The binder covered a helical patch on an LTXXQ motif family protein from Hymenobacter, where small hydrophobic side chains lay among arginines, an aspartate and a glutamine. The starting design was a 63-residue minibinder that met this surface with two helices. All structures and changes in binding described here were computed, and none was measured.

Target sequence: MKKVFGVLIAGSISLLSLSAHAQQSSDKLRAEAMEATRHLASRIALDDARSVQVRRLTYDKLVQESQINTMYGDDPAMRQNKMRVLDEDYTEKLKAVLTEAQFKRYLASTASAPQPSTAGAVPAKAAGH

Starting binder sequence: SDDQIGQLEIISEAIANLIIRLNRIIEKGGVSPEARKEIEKIIKELKKLFKMLLKVLDEMENQ

The two are predicted to dock like this:
Amino acid sequence: MKKVFGVLIAGSISLLSLSAHAQQSSDKLRAEAMEATRHLASRIALDDARSVQVRRLTYDKLVQESQINTMYGDDPAMRQNKMRVLDEDYTEKLKAVLTEAQFKRYLASTASAPQPSTAGAVPAKAAGH
Amino acid sequence: SDDQIGQLEIISEAIANLIIRLNRIIEKGGVSPEARKEIEKIIKELKKLFKMLLKVLDEMENQ
């Protein structure tokens, strides 16, 4: 009984910890996706329906960025390559959702980014040097 | 609750997708004028539901 009870308690505690961590991270990333989508909407003139679609795509990208940072924290070259591929995938998904005019405005806004040294990593925290 | 918000978000994404797809159908051409008019009516009703849903989501997220 005590061994079985101990396993159930340990399993329950682990599940609760994982759920709490996932919830907290998810809430933060949802807020970031909402804010990023709001800014993008004003720049490329998103309608409400496309804003909802873009928010979902942006949230999914932020989740994958978080996963890449966790998995490749000690390998900057691999992390950067994975981020580039993720941004390419994101851009393709945006092209499928946006109108041609909106997508052209999106590409123009990313081309004017201050630090395009990493292909497609628009929000990259690049050194100013 | 967070479960209810998540479910409503899924529904809003589905309605948004339907609105986008229906607009593309009438923009491509090849539908009769009668079919176009019916599709435009459907889009109007979906936009009404969509706006109501977004308002409900906004109110729930601000509590």
């Amino acid at each position: 009984m005590k061994k079985v009870f101990g396993v159930l308690i340990a399993g329950s505690i682990s599940l609760l910890s994982l759920s709490a961590h996932a919830q907290q991270s998810s809430d933060k990333l949802r807020a970031e996706a909402m804010e990023a989508t709001r800014h993008l909407a004003s720049r490329i003139a998103l309608d409400d329906a496309r804003s909802v679609q873009v928010r979902r795509l942006t949230y999914d990208k932020l989740v994958q960025e978080s996963q890449i940072n966790t998995m490749y924290g000690d390998d900057p070259a691999m992390r950067q390559n994975k981020m580039r591929v993720l941004d390419e995938d994101y851009t393709e998904k945006l092209k499928a959702v946006l109108t041609e005019a909106q997508f052209k405005r999106y590409l123009a806004s990313t081309a004017s980014a201050p630090q395009p040294s990493t292909a497609g990593a628009v929000p990259a925290k690049a050194a100013g040097h | 609750s967070d479960d209810q918000i998540g479910q409503l978000e899924i529904i809003s994404e589905a309605i948004a997708n339907l609105i986008i797809r229906l607009n593309r159908i009438i923009e491509k051409g090849g539908v009769s004028p009668e079919a176009r008019k019916e599709i435009e009516k459907i889009i109007k009703e979906l936009k009404k539901l969509f706006k109501m849903l977004l308002k409900v989501l906004d109110e729930m997220e601000n509590q």

On the binder's first helix, Ala16 rested against target Ala49, Val52 and Gln53, and Ile20 against target Ala49 and Arg50. Binder Glu13 formed a salt bridge with target Arg56, while binder Arg24 reached the backbone of target Ala96 and Val97. From the second helix, binder Phe50 covered target Asp48, Ala49 and Val52. This design served as the initial running best.

D2H with F50Y was predicted to weaken binding to the target greatly. Binder Asp2 had only grazed target Gln23, whereas Phe50 had lain against target Asp48, Ala49 and Val52. The variant could not be placed reliably on the target. Tyrosine's added hydroxyl may have been hard to accommodate there, but the effects of the two replacements were not separated.

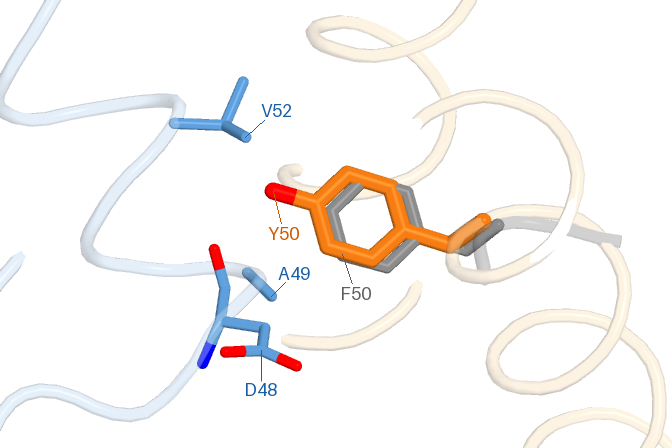
F50Y overlaid on the earlier pose, with the old side chain in gray, the new one in orange, and target Asp48, Ala49 and Val52 in blue. Only one of the repeated predictions is pictured each time, with dashes for its possible hydrogen bonds; the discussion ignores those that don't recur across predictions.

With G6L and R24Q, affinity for the target was expected to fall sharply. Binder Gly6 had made no stable target contact, while Arg24 had hydrogen-bonded to the backbone of target Ala96 and Val97. No dependable binding mode emerged. The shorter glutamine may have reached that backbone less well in this design, although the leucine could also have contributed.

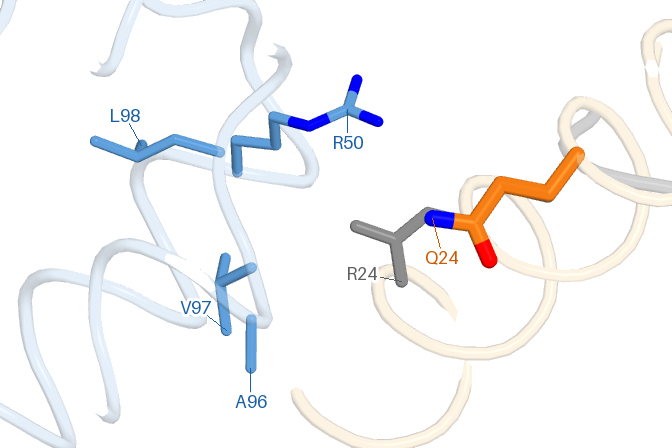
R24Q overlaid on the earlier pose, with target Arg50, Ala96, Val97 and Leu98.

After E9I, the binder showed a large loss in predicted affinity relative to the running best. Glu9, on its first helix, had only brushed target Arg55, yet the variant had no well-defined position on the target. So light a contact did not explain the loss, though a negative charge may have suited the arginine-rich surroundings.

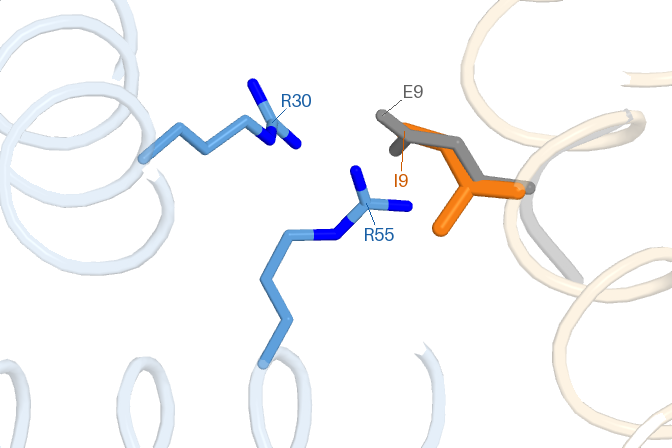
E9I superimposed on the earlier pose, with target Arg30 and Arg55.

R24D rendered the binder less potent in modelled binding to the target. Binder Arg24 had sat near the like charge of target Arg50, so an acid might have seemed a better match. However, Asp24 made no lasting target contact, and the hydrogen bonds to target Ala96 and Val97 disappeared. Their loss apparently outweighed any relief from repulsion.

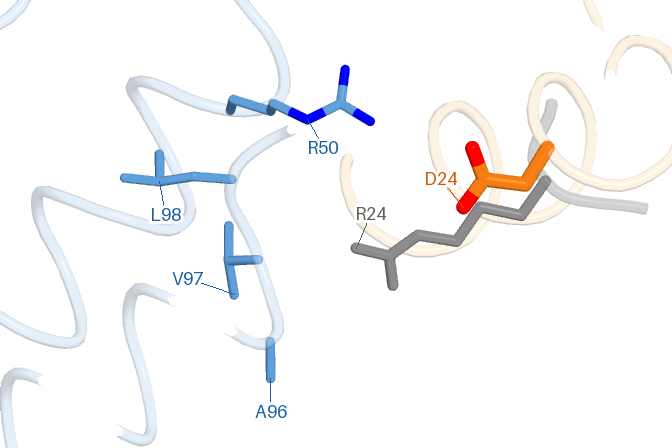
R24D with target Arg50, Ala96, Val97 and Leu98.

Against the target, the form carrying E9I, N17L and S32G was computed to perform far worse than the running best. Binder Glu9 and Asn17 had lightly touched target Arg55 and Gln53, respectively, and Ser32 lay in a binder loop without a regular partner. No reliable complex was obtained. Because E9I alone had already been very costly, little could be inferred about the other replacements.

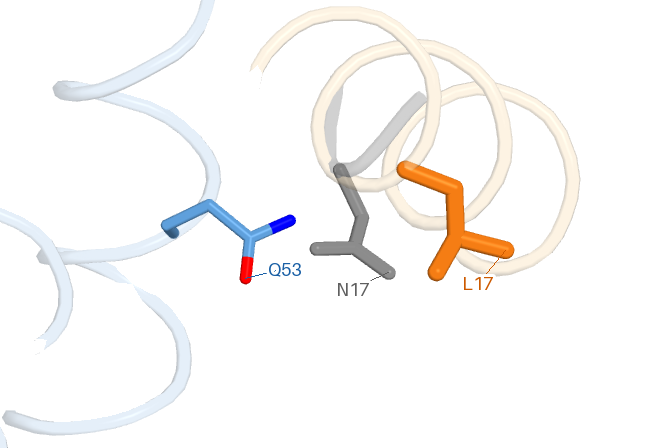
N17L overlaid on the earlier pose, with target Gln53.

E13K with E61N greatly weakened predicted binding and left the binder's placement uncertain. Binder Glu13 had packed against target Val52 and Arg56, made a backbone hydrogen bond with Gln53 and paired with the charge of Arg56. Lysine would have set one positive charge against another. This seemed the likelier cause, since Glu61 on the binder's second helix had no persistent contact, but it was not isolated.

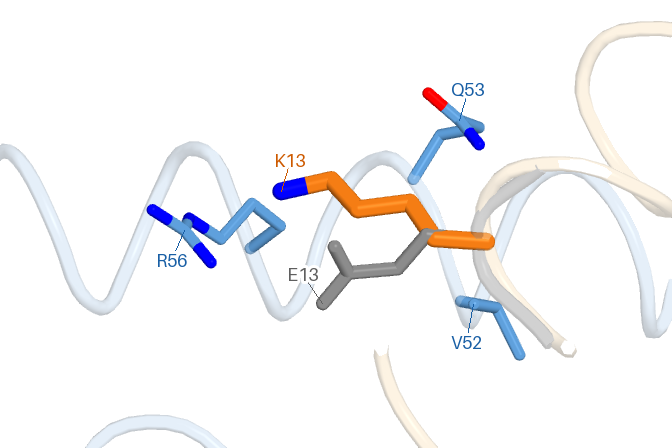
E13K superimposed on the earlier pose, with target Val52, Gln53 and Arg56.

With R24Y, affinity was expected to decrease steeply. No trustworthy arrangement replaced the one in which binder Arg24 had bonded to the backbone of target Ala96 and Val97. A rigid aromatic ring probably fitted this spot less readily than a flexible hydrogen-bond donor, even though it removed the like charge beside target Arg50.

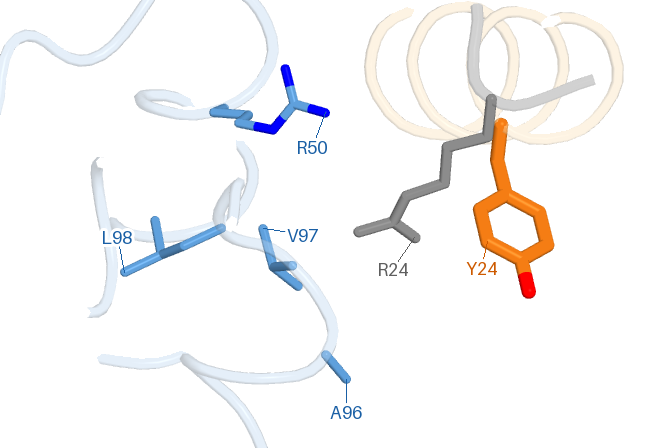
R24Y with target Arg50, Ala96, Val97 and Leu98.

After E13Y, A16V and E61M, the binder showed a large computed loss in affinity and no settled binding mode. Tyrosine could not reproduce the salt bridge from binder Glu13 to target Arg56. Valine added a branch where binder Ala16 had fitted against target Ala49, Val52 and Gln53. Either could have been disruptive, and neither was separated from the methionine at binder position 61.

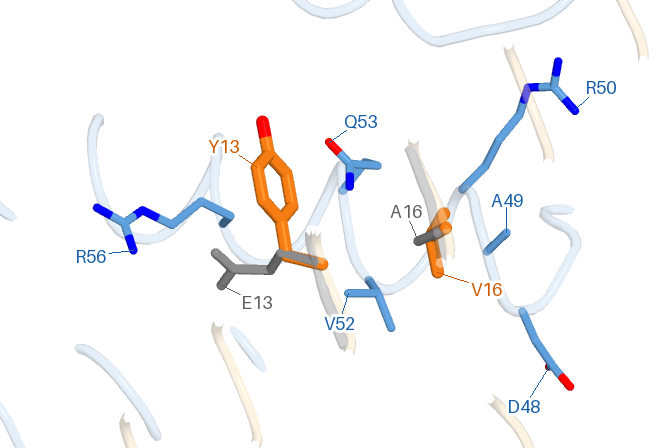
E13Y and A16V overlaid on the earlier pose, with target Asp48, Ala49, Arg50, Val52, Gln53 and Arg56.

I19M was predicted to render the binder much less potent at binding the target. Ile19, on its first helix, had made only glancing contact with target Ala49, and the methionine variant could not be positioned with confidence. The contacts did not account for so large an effect, although isoleucine's compact, branched shape may have mattered.

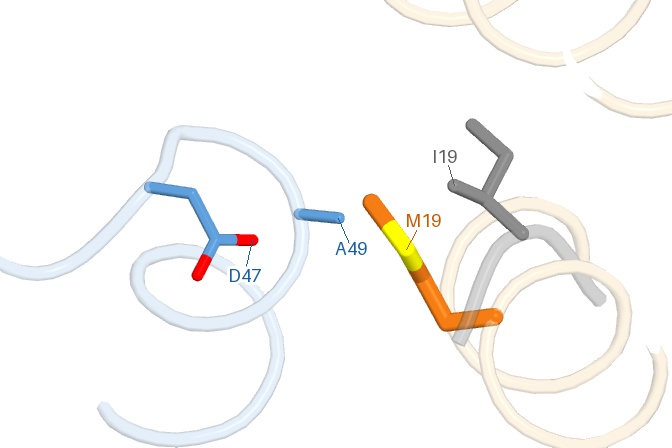
I19M superimposed on the earlier pose, with target Asp47 and Ala49.

Against the target, the E9Y form performed far worse than the running best in the predictions. Binder Glu9 had been at the fringe of target Arg55, and no reliable contacts could be assigned to the tyrosine. An aromatic and an aliphatic replacement had now fared alike, suggesting that the missing carboxylate was the common cause.

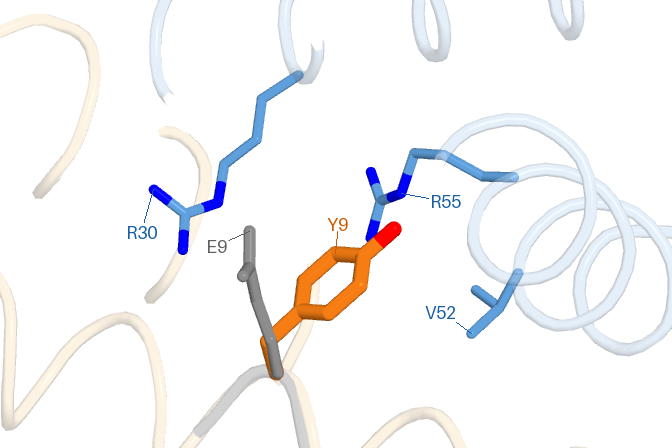
E9Y overlaid on the earlier pose, with target Arg30, Val52 and Arg55.

E13D severely weakened modelled binding, and the variant found no clear seat on the target. Aspartate kept the charge of binder Glu13 but was shorter by one methylene group. Glutamate's length was probably needed to lie along target Val52 and reach Arg56, and aspartate's lower helix propensity may have added to the cost.

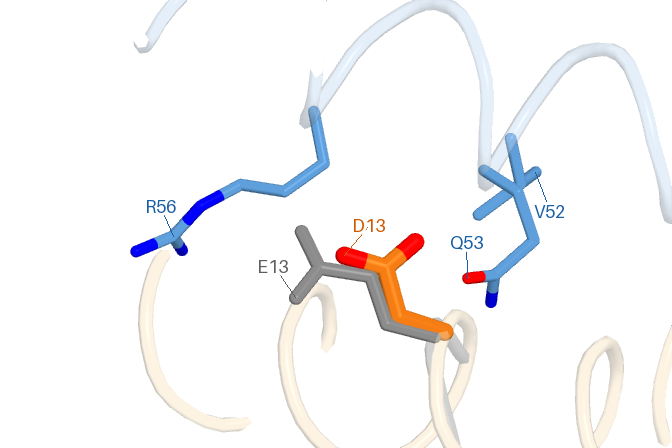
E13D superimposed on the earlier pose, with target Val52, Gln53 and Arg56.

With F50L, affinity for the target was expected to increase, and this variant became the running best. Binder Leu50 covered target Asp48, Ala49 and Val52, as the phenylalanine had. Elsewhere, binder Leu54 gained packing against target Asp48, binder Glu9 formed a salt bridge with target Arg30, and binder Asp2 came near the like charge of target Asp27. Binder Glu13 lost its salt bridge to target Arg56, and binder Arg24 its hydrogen bond to target Val97. The smaller leucine may have let the helices settle differently while preserving the hydrophobic contact.

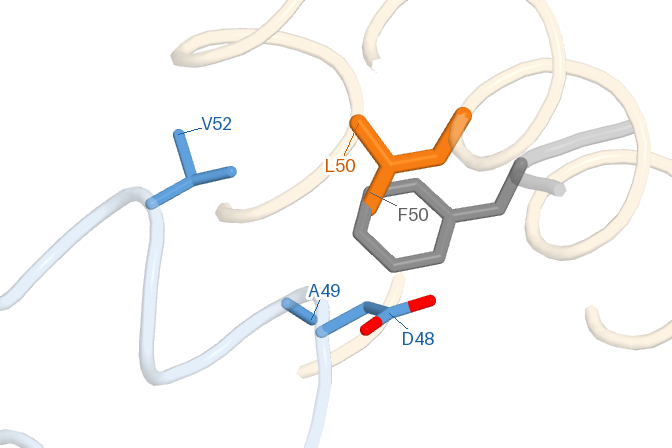
F50L with target Asp48, Ala49 and Val52.

After D2K and N23E, the binder showed a gain in predicted affinity over the running best, and both were carried forward with F50L. Binder Lys2 turned the like-charge pairing with target Asp27 into a salt bridge. Farther along the first helix, Glu23 paired with target Arg50, where Asn23 had lacked a consistent partner. Binder Glu13 also regained its bridge to target Arg56, while binder Glu61 lost its packing against target Met34. Both new charges complemented the target, but their shares of the gain remained unknown.

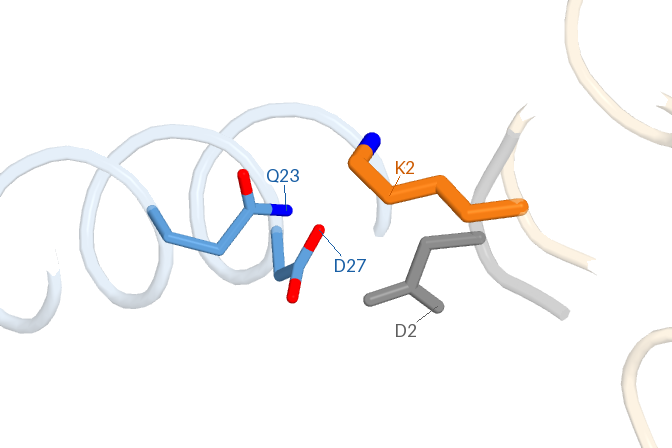
D2K with target Gln23 and Asp27.

A16Y, I19E and L54W together rendered the binder far less potent in computed binding, with no dependable placement. In the running best, binder Ala16 lay against target Ala49, Val52 and Gln53, binder Ile19 against Ala49, and binder Leu54 against Asp48 and Val52. Two large rings and a new charge probably disrupted this close packing, though no single replacement could be blamed.

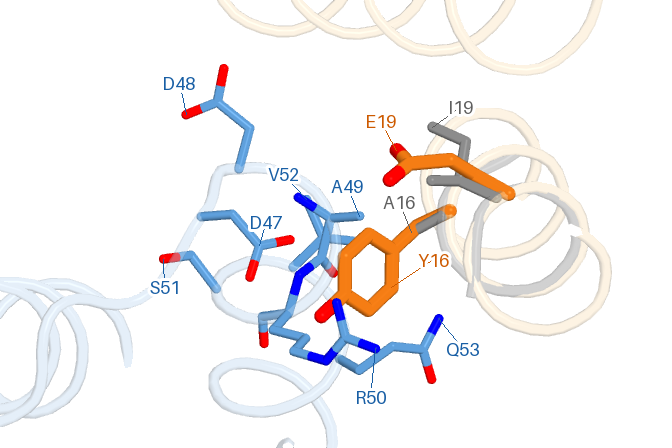
A16Y and I19E overlaid on the earlier pose, with target Asp47 through Gln53.

Against the target, the form with E9Q and A16Y was predicted to perform far worse than the running best, and its binding geometry was unresolved. Glutamine removed the charge from binder Glu9, which at this stage formed a salt bridge with target Arg55. Tyrosine was probably too large for the space binder Ala16 occupied against target Ala49, Val52 and Gln53. Either change might have sufficed.

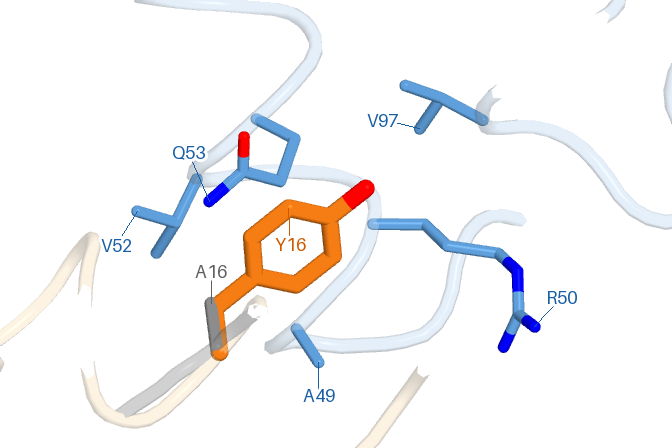
A16Y superimposed on the earlier pose, with target Ala49, Arg50, Val52, Gln53 and Val97.

I19Q greatly weakened computed binding to the target. Binder Ile19 had rested on target Ala49, whereas the variant adopted a different pose in which Gln19 met target Leu15. Together with the methionine result, this suggested that the original arrangement depended on a branched hydrophobic side chain here.

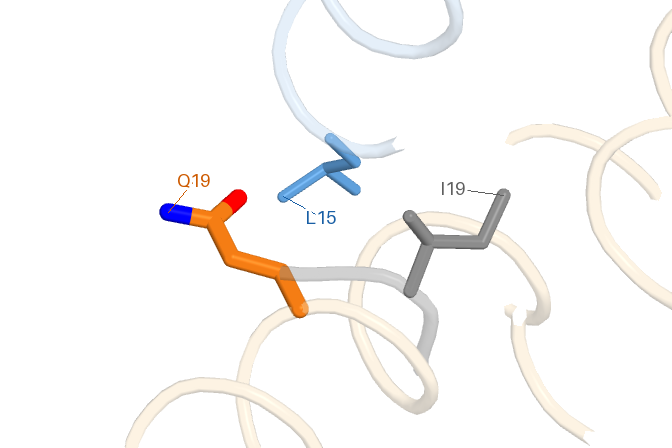
I19Q with target Leu15, showing the old binder overlaid on the new pose.

With G6L, L22H and R24Q, affinity was expected to increase, and all three were retained. Binder positions 6 and 22 made no stable target contact before or after replacement. Binder Arg24 had bonded to the backbone of target Ala96, Val97 and Leu98; Gln24 kept the bond to Ala96 and removed the like charge near target Arg50. That trade may have been favorable here, but G6L with R24Q had fared very poorly in the starting design. The reversal could have reflected His22 or the replacements already adopted, and the contacts did not establish which.

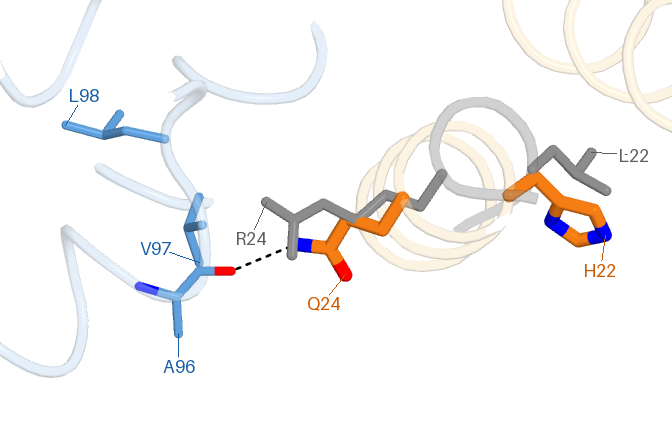
R24Q and L22H with target Ala96, Val97 and Leu98.

The best design overall combined D2K, G6L, L22H, N23E, R24Q and F50L, and was predicted to bind far better than the starting design, with a confidently modelled interface.

Final binder sequence: SKDQILQLEIISEAIANLIIRHEQIIEKGGVSPEARKEIEKIIKELKKLLKMLLKVLDEMENQ

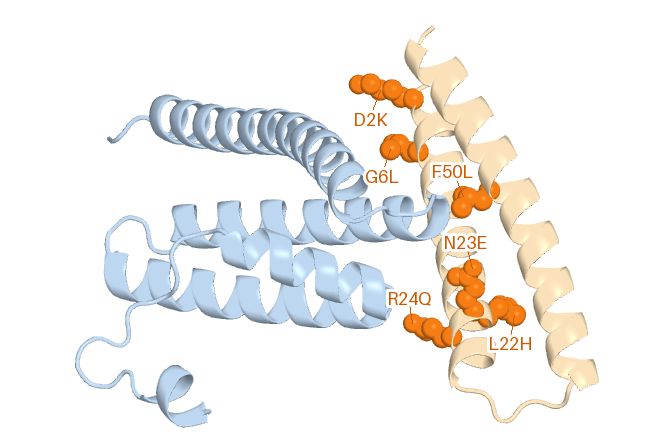
The final complex, with the target in pale blue, the binder in pale orange and side chains that differ from the start as orange spheres.

The predictions favored a compact aliphatic face over the target's stretch from Asp48 to Gln53. On the binder, this meant a small alanine at position 16, isoleucines at 19 and 20, and leucines at 50 and 54, although Ile20 was never varied and positions 16 and 54 changed only in combinations. Around this core they favored glutamates facing the target's arginines. In the final complex, binder Glu9 and Glu61 paired with target Arg30, binder Glu23 paired with target Arg50, and binder Glu13 lay against target Val52 and Arg56.

Binder position 24 appeared to suit a flexible hydrogen-bond donor to the backbone of target Ala96, rather than aspartate or tyrosine. Glutamine there and lysine at position 2 were favored only alongside other replacements, and the lysine's salt bridge was not among the final contacts. The predictions argued against removing the charge at binder position 9, shortening or reversing the acid at 13, substituting methionine or a polar residue at 19, and, less directly, adding bulk at 16, 50 or 54.